The starting design is a 91-residue minibinder directed at a polysaccharide biosynthesis tyrosine autokinase from Paenibacillus.

Target sequence: MSRWRNKLLMLGGLESSYVDLYLSLRTQLDYAASGKDITVIAIVAPHRGSGVTETAANLAITYAQAGRRTLLVDGDLREPIVHKLFGISNRIGLSSLLSYTSEAAEAVQQEVLPNLSIVASGLQPVGAIDPVAAGAGELHALFGQWKGEYDVVLMDMPPMLSSAAAQLLAGVCDGALLVLRSGVVKEEDALRAKGMLETAGVAVLGTVLAHSRRKKVPKRYSLS

Starting binder: SIKLLSMSAGEVPGIALIFPRSPNLLVIIIFPEDLKDDDIITLKLEDDASNYDIIAKDQNGKEVKVEKDGNDVKVFVKAGTTKVTVEIIKK

Here is the predicted structure of the unmutated complex.
């Protein structure tokens, strides 16, 4: 529990030098959303291990601290981490809503921090078909309700290229922030993830390109 | 739209935030660890850098030296820089 909190801004985890990173992200995402109906923003990478969850969590804190009504949704039902970062329950969450075993009021954990509410992943179902696939018909209604209640909804996405759920979840997002580890992610995989988002009608609002060693300095990344 | 093909930095890892601003491109480079030495950040564009106006500023809004070399935009950052904002503007 405590070691996970060390990864969060304003909970004593991250050095102040990272504060400017998330302030810059929020500022530029707001600019990209200006004059458009962009409320649900996917935070997503082609593969696991790119820092998507930490990025989503810290960006959510940054929006909430700016006075925005913020909802963070853990969309990774297979390896959920959001509940660990915030020290909250994972008994009821997105999987519960998609399986019709809970209502939205039960799954939304209100005011985990001021202006920040969270929907955890919920328990991983045993013997059931993927809850996202089974509940796909409910996704638009659920996120439509949340768009009326929150100024910003951040979706912590499962990996774009290796999760069938990612494509379905992208369908309810208005925009995306693409997170890449330089020197680790192949350009073709980054382009393929971007293409899947564009095919789903999701505007790629920006890209975070992080961490490289000398040998792994990124060769190319194409964003237009 | 402007495409950034690659980015390189010296020994100090940076984090690049890349935002399309059609027809322009905004690149913000954050150095979470202190830059101890001057460094050159090279941004490789899809076509010749002479097709673009380049404005680079540090965390204090001071102009940062930029050179264009073929498809490359070289951004000369000083020791102690924590952030550089680079606007790439189509002529």
């Amino acid at each position: 529990m405590s070691r996970w909190r060390n990864k969060l801004l304003m909970l004593g985890g991250l050095e102040s030098s990272y504060v400017d990173l998330y302030l810059s992200l929020r500022t530029q995402l707001d600019y990209a959303a200006s004059g458009k109906d962009i409320t649900v923003i996917a935070i997503v990478a082609p593969h696991r291990g790119s820092g998507v969850t930490e990025t989503a969590a810290n960006l959510a804190i940054t929006y909430a601290q700016a006075g925005r009504r913020t909802l963070l949704v853990d969309g990774d039902l297979r390896e959920p981490i959001v509940h660990k970062l915030f020290g909250i329950s994972n008994r009821i969450g997105l999987s519960s809503l998609l399986s019709y075993t809970s209502e939205a009021a039960e799954a939304v954990q209100q005011e985990v921090l001021p202006n920040l509410s969270i929907v955890a992943s919920g328990l991983q179902p045993v013997g059931a078909i993927d809850p996202v696939a089974a509940g796909a018909g409910e996704l638009h209604a659920l996120f439509g309700q949340w768009k009326g209640e929150y100024d910003v909804v951040l979706m912590d996405m499962p990996p774009m290229l290796s999760s069938a759920a990612a494509q379905l979840l992208a369908g309810v997002c208005d925009g995306a922030l693409l997170v890449l580890r330089s020197g680790v992610v192949k350009e073709e995989d980054a382009l393929r993830a971007k293409g899947m988002l564009e095919t789903a009608g999701v505007a790629v609002l920006g890209t975070v390109l992080a961490h490289s060693r000398r040998k792994k300095v990124p060769k190319r990344y194409s964003l237009s | 739209s402007i495409k950034l093909l690659s980015m390189s930095a010296g020994e100090v890892p940076g984090i690049a935030l890349i935002f399309p601003r059609s027809p322009n491109l905004l690149v913000i480079i954050i150095f979470p660890e202190d830059l101890k030495d001057d460094d050159i950040i090279t941004l490789k564009l899809e076509d010749d850098a002479s097709n673009y106006d380049i404005i680079a500023k540090d965390q204090n809004g001071k102009e940062v030296k930029v050179e264009k070399d073929g498809n490359d935009v070289k951004v000369f950052v000083k020791a102690g820089t924590t952030k550089v904002t680079v606007e790439i503007i189509k002529k």

The binder's second strand pairs with a target strand, through backbone hydrogen bonds from binder A16 to target L209 and binder I18 to target T207. Binder I15, L17, F19 and R21, helped by the third strand, rest against a helical target surface that includes L21, L25, Q28 and Y31. The binder's first strand runs beside the target's C-terminal tail.

All structures and outcomes here come from computational prediction, not measurement. Each variant is compared with the baseline, the best design up to that point.

## Variant 1: R21F

Binder R21, on the second strand, hydrogen-bonds to the side chain and backbone of target Q28 and leans on Y31. With phenylalanine there, the binder is predicted to bind more weakly. The ring touches target Q28, Y31 and A32, but probably cannot make up for arginine's hydrogen bonding.

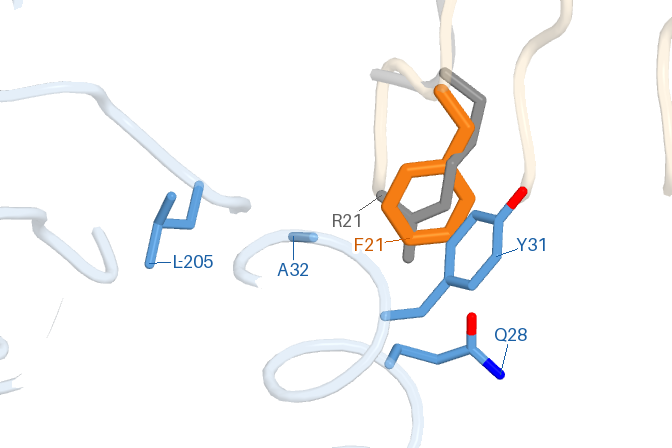
R21F near target Q28, Y31 and A32, with the old side chain gray, the new one orange and target residues blue. Throughout, dashed lines are the polar contacts of just the one model drawn; the description keeps to bonds found in a majority of the models.

## Variant 2: I15P and L17V

Binder I15 contacts target L21, while L17 nestles against target L21, L25 and V208. Together the replacements bring a large predicted loss, and no reliable placement of the binder emerges. Proline may distort the pairing strand and valine may be too short, but their effects cannot be separated.

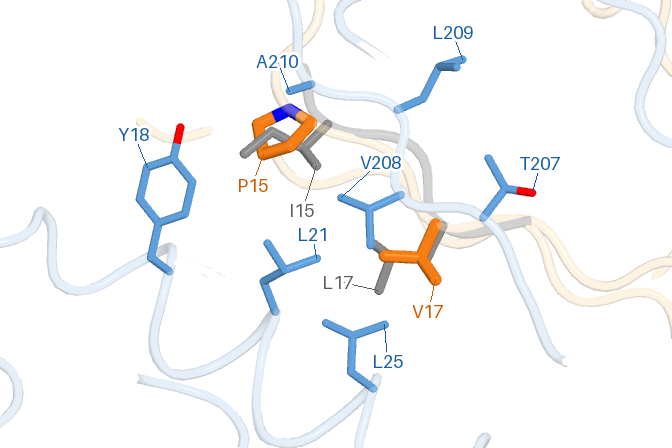
I15P and L17V beside target L21, L25 and V208.

## Variant 3: R21P

Proline now replaces the arginine that reaches target Q28 and Y31. This variant is predicted to bind far more weakly, and its position on the target is uncertain. Besides removing arginine's contacts, proline lacks a backbone NH and restricts the chain, which probably disturbs the strand.

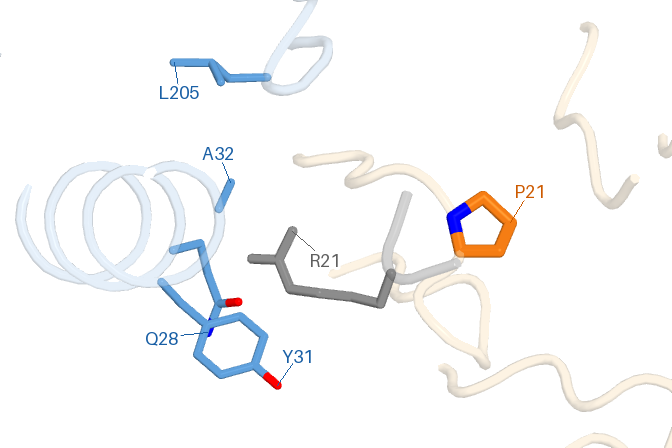
R21P near target Q28, Y31 and A32.

## Variant 4: L17E

Binder L17 sits among the hydrophobic target residues L21, L25 and V208. Glutamate produces a predicted loss. It still touches target L21 and L25 and hydrogen-bonds to S24, but leaves V208, and the binder shifts. Burying a charge in this greasy patch is probably costly.

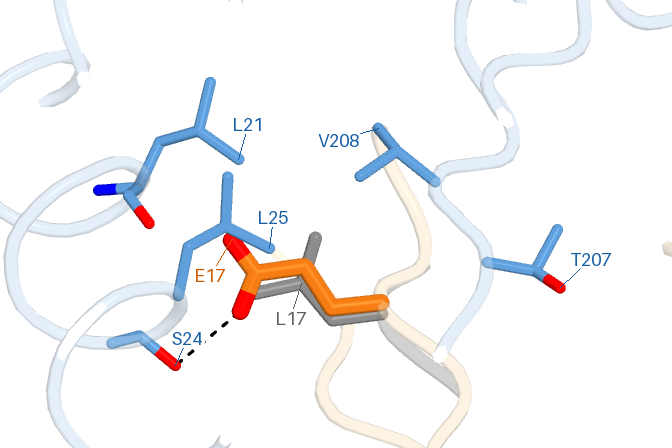
L17E among target L21, S24, L25 and V208.

## Variant 5: L5Y

Binder L5, on the first strand, pairs through its backbone with target Y221. Tyrosine leaves predicted binding essentially unchanged. It makes no lasting target contact, which suggests that this pairing with the tail contributes little.

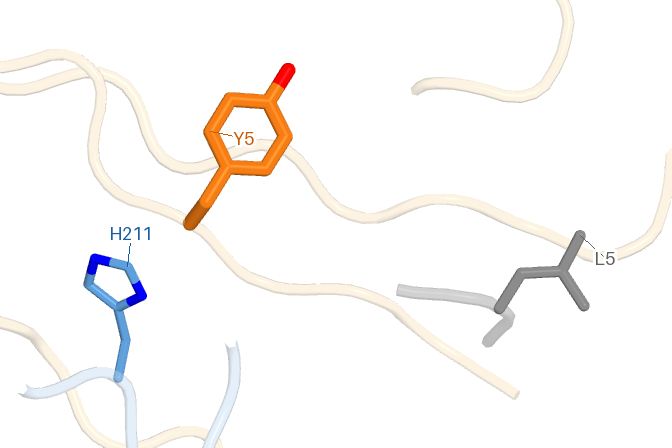
L5Y and target H211, with the old binder laid onto the new pose.

## Variant 6: I2Q and A16I

Binder I2, in a loop, only grazes target S224, while A16 pairs with the backbone of target L209. The result is neither a predicted gain nor a loss. Q2 brushes target K194, and I16 keeps the pairing while adding side-chain contact with L209. Binder R21 loses its bond to the backbone of target Q28, so that bond may be dispensable.

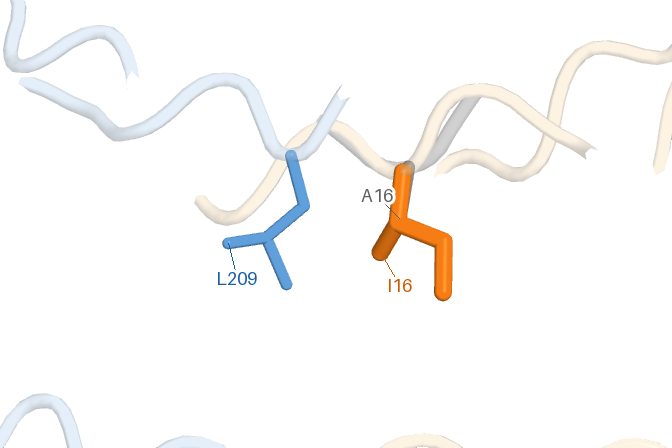
A16I beside target L209.

## Variant 7: L5Q

Glutamine replaces the leucine whose backbone pairs with target Y221. Predicted binding holds about level. The pairing survives this time, and a hydrogen bond to target S17 passes from binder P32 to F31. Position 5 appears tolerant of quite different side chains.

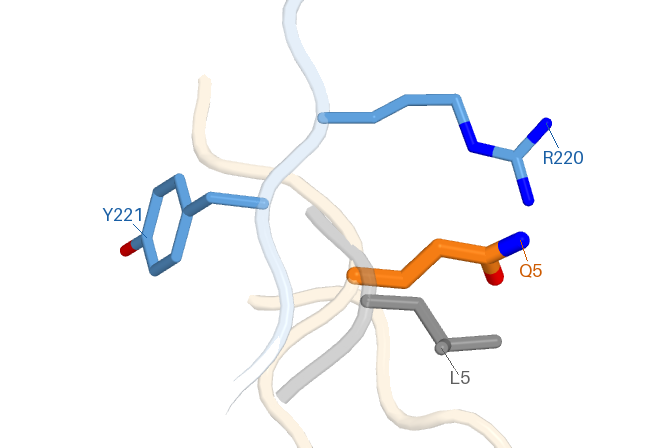
L5Q beside target R220 and Y221.

## Variant 8: R21V

Valine, a good strand former, takes arginine's place next to target Q28 and Y31. The outcome is a predicted loss. V21 has no persistent target contact, although binder F19 picks up target L29 and L205. Valine seems too short and nonpolar to do arginine's job.

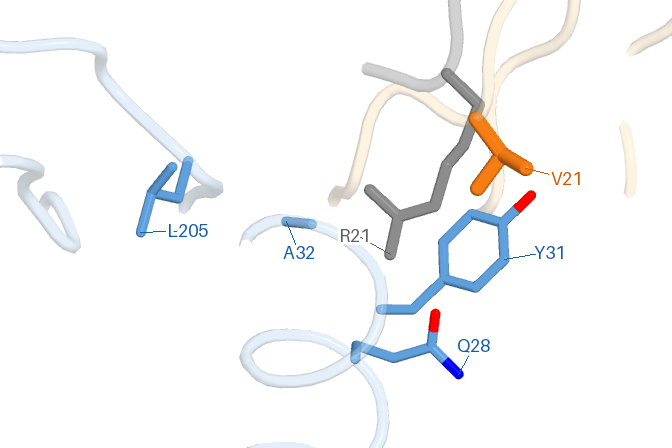
R21V near target Q28, Y31 and A32.

## Variant 9: K3S and R21A

Binder K3, in a loop, rests on target S224, and R21 engages target Q28 and Y31. The pair of replacements is predicted to weaken binding. S3 merely skims target K194, and A21 loses hold of the target. The other position 21 variants make the missing arginine the likelier cause, though K3S may contribute.

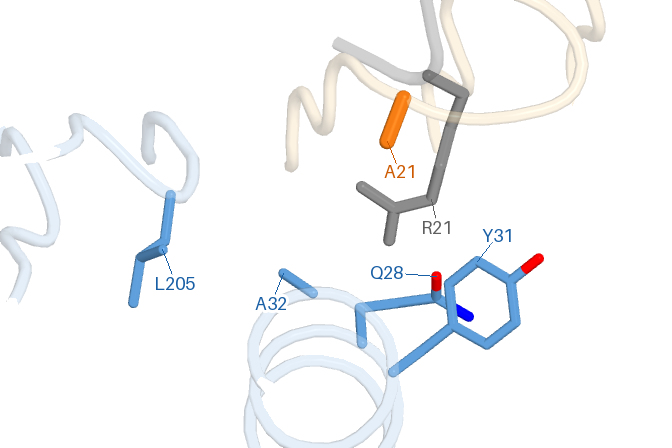
R21A near target Q28, Y31 and A32.

## Variant 10: G14F

Binder G14, early in the second strand, makes only glancing contact with target L209, A210 and H211. Phenylalanine gives a predicted gain, and this variant becomes the baseline. F14 lies against target H211 and forms a backbone hydrogen bond with it, extending the strand pairing. Binder M7 and P13 also reach target L209 and S212, respectively. Replacing flexible glycine probably steadies the strand while supplying a ring to cover the histidine.

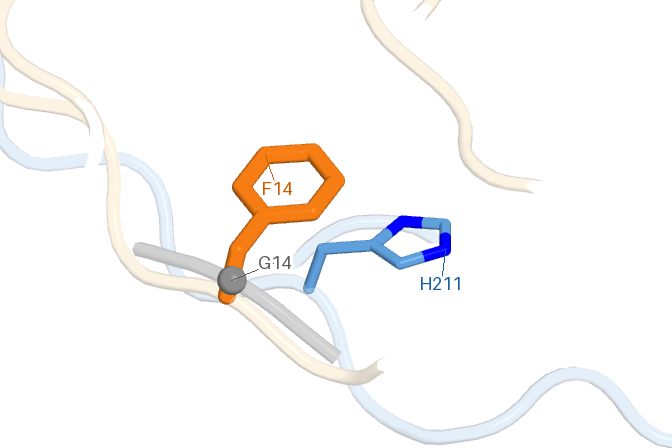
G14F beside target H211.

## Variant 11: E33K

In the new baseline, binder loop residue E33 forms a salt bridge with target R213. Reversing its charge makes no appreciable difference to predicted binding. K33 finds no stable partner on the target, so the salt bridge seems to matter little, as is common for exposed charge pairs.

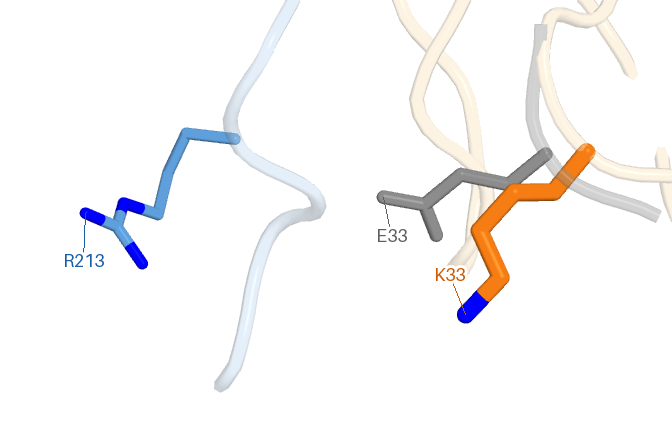
E33K near target R213.

## Variant 12: L17Y

Binder L17 now contacts target S24 as well as L21, L25 and V208. The tyrosine variant is predicted to bind more weakly. Y17 keeps these neighbors and hydrogen-bonds to the backbone of target L21, while binder K83 loses a salt bridge to target D20. The contacts alone do not settle the cause, but the site may suit leucine better than a bulkier, more polar ring.

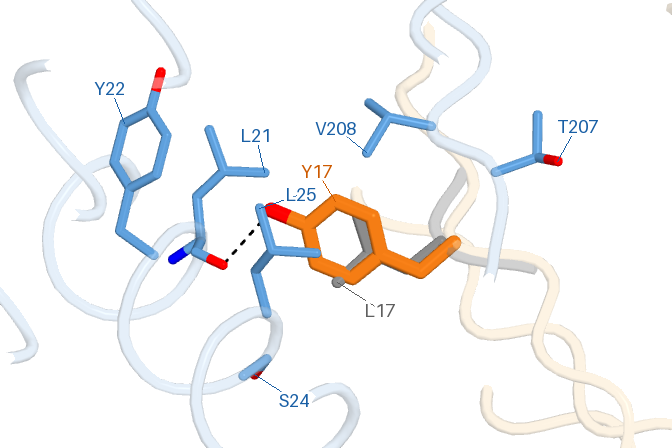
L17Y among target L21, S24, L25 and V208.

## Variant 13: I15T and I29E

Binder I15 touches target Y18, L21 and A210 in this baseline, whereas I29, on the third strand, has no consistent target contact. The variant is predicted to bind more tightly, and both replacements are carried forward. T15 retains only target L21, while E29 lies against target Q28 and hydrogen-bonds to it. Binder L26 and I28 leave that glutamine, and binder F31 settles on target D20 and L21. A polar partner for Q28 is a plausible source of the gain, but neither replacement is tested alone.

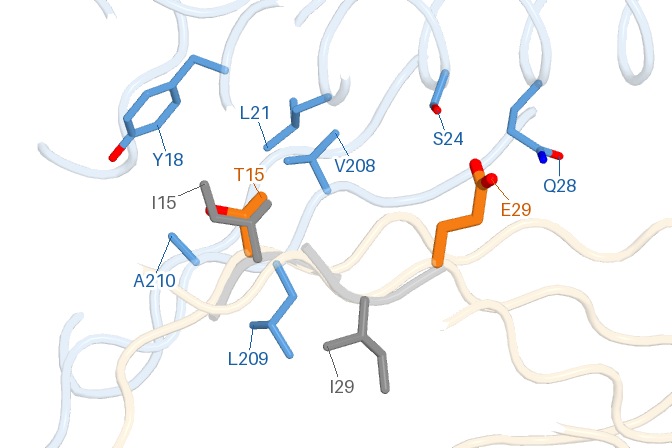
I15T and I29E with target Y18, L21, Q28 and A210.

## Variant 14: P13S and P20Q

Binder P13, in the loop before the second strand, rests against target R214, and P20 just brushes target L205. Predicted binding stays much the same, so the baseline stands. S13 hydrogen-bonds to the backbone of target R213, and Q20 grazes target S224. Neither proline appears essential.

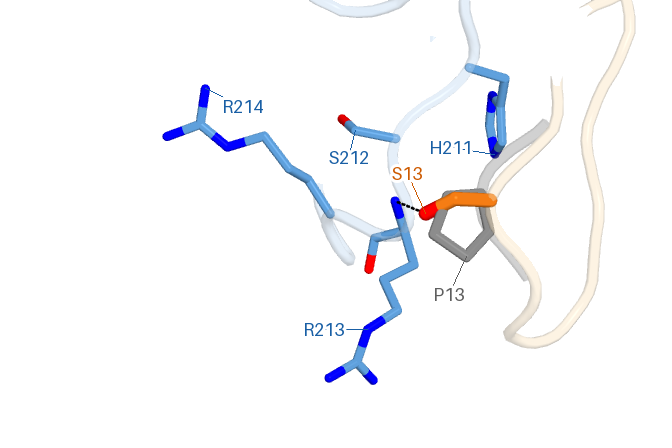
P13S beside target S212, R213 and R214.

## Variant 15: A9D and F19M

Binder A9, on the first strand, lightly touches target H211, while F19 spreads across target L25, Q28, L29, A32, L205 and G206. A predicted loss follows. D9 hydrogen-bonds to target H211, but M19 keeps only Q28, L29 and G206, and binder K83 loses a hydrogen bond to target S24. Methionine probably fills this broad site less well than a ring, although A9D may share responsibility.

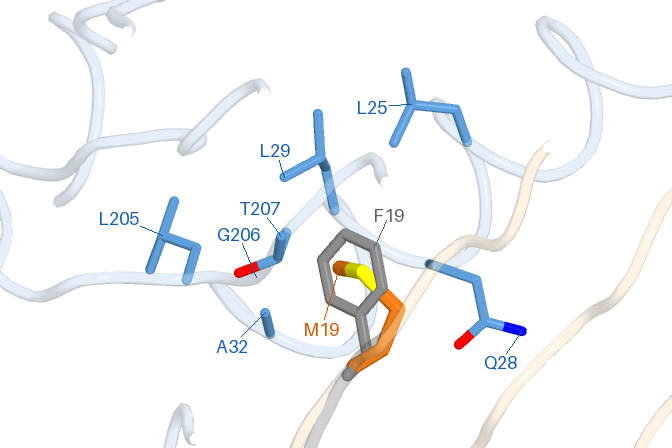
F19M among target L25, Q28, L29, A32, L205 and G206.

## The resulting design

The best design is variant 13, carrying G14F, I15T and I29E. It has a confidently modelled interface and is predicted to bind far more tightly than the starting design.

Final binder: SIKLLSMSAGEVPFTALIFPRSPNLLVIEIFPEDLKDDDIITLKLEDDASNYDIIAKDQNGKEVKVEKDGNDVKVFVKAGTTKVTVEIIKK

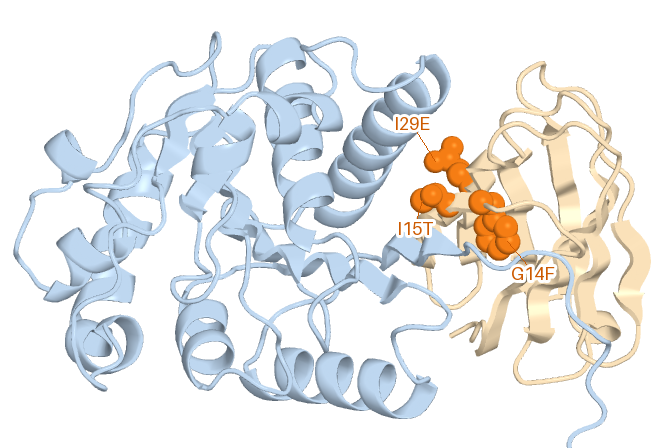
The final complex, with the target pale blue, the binder pale orange and side chains that differ from the start as orange spheres.

## What this target wants

The predictions favor a binder strand that pairs through positions 14, 16 and 18 with target H211, L209 and T207, with phenylalanine preferred to glycine at 14. Against the target's helical surface, they favor leucine at 17 for the L25 and V208 patch, and probably phenylalanine at 19 for the broad site around L29 and L205. Target Q28 appears to want polar partners: arginine at binder 21 and perhaps glutamate at 29, which succeeds alongside threonine at 15.

They disfavor charge or a bulky polar ring at binder 17, nonpolar replacements at 21, and proline at 21 and possibly 15. Binder contacts with the target's tail and the salt bridge to target R213 appear to offer little.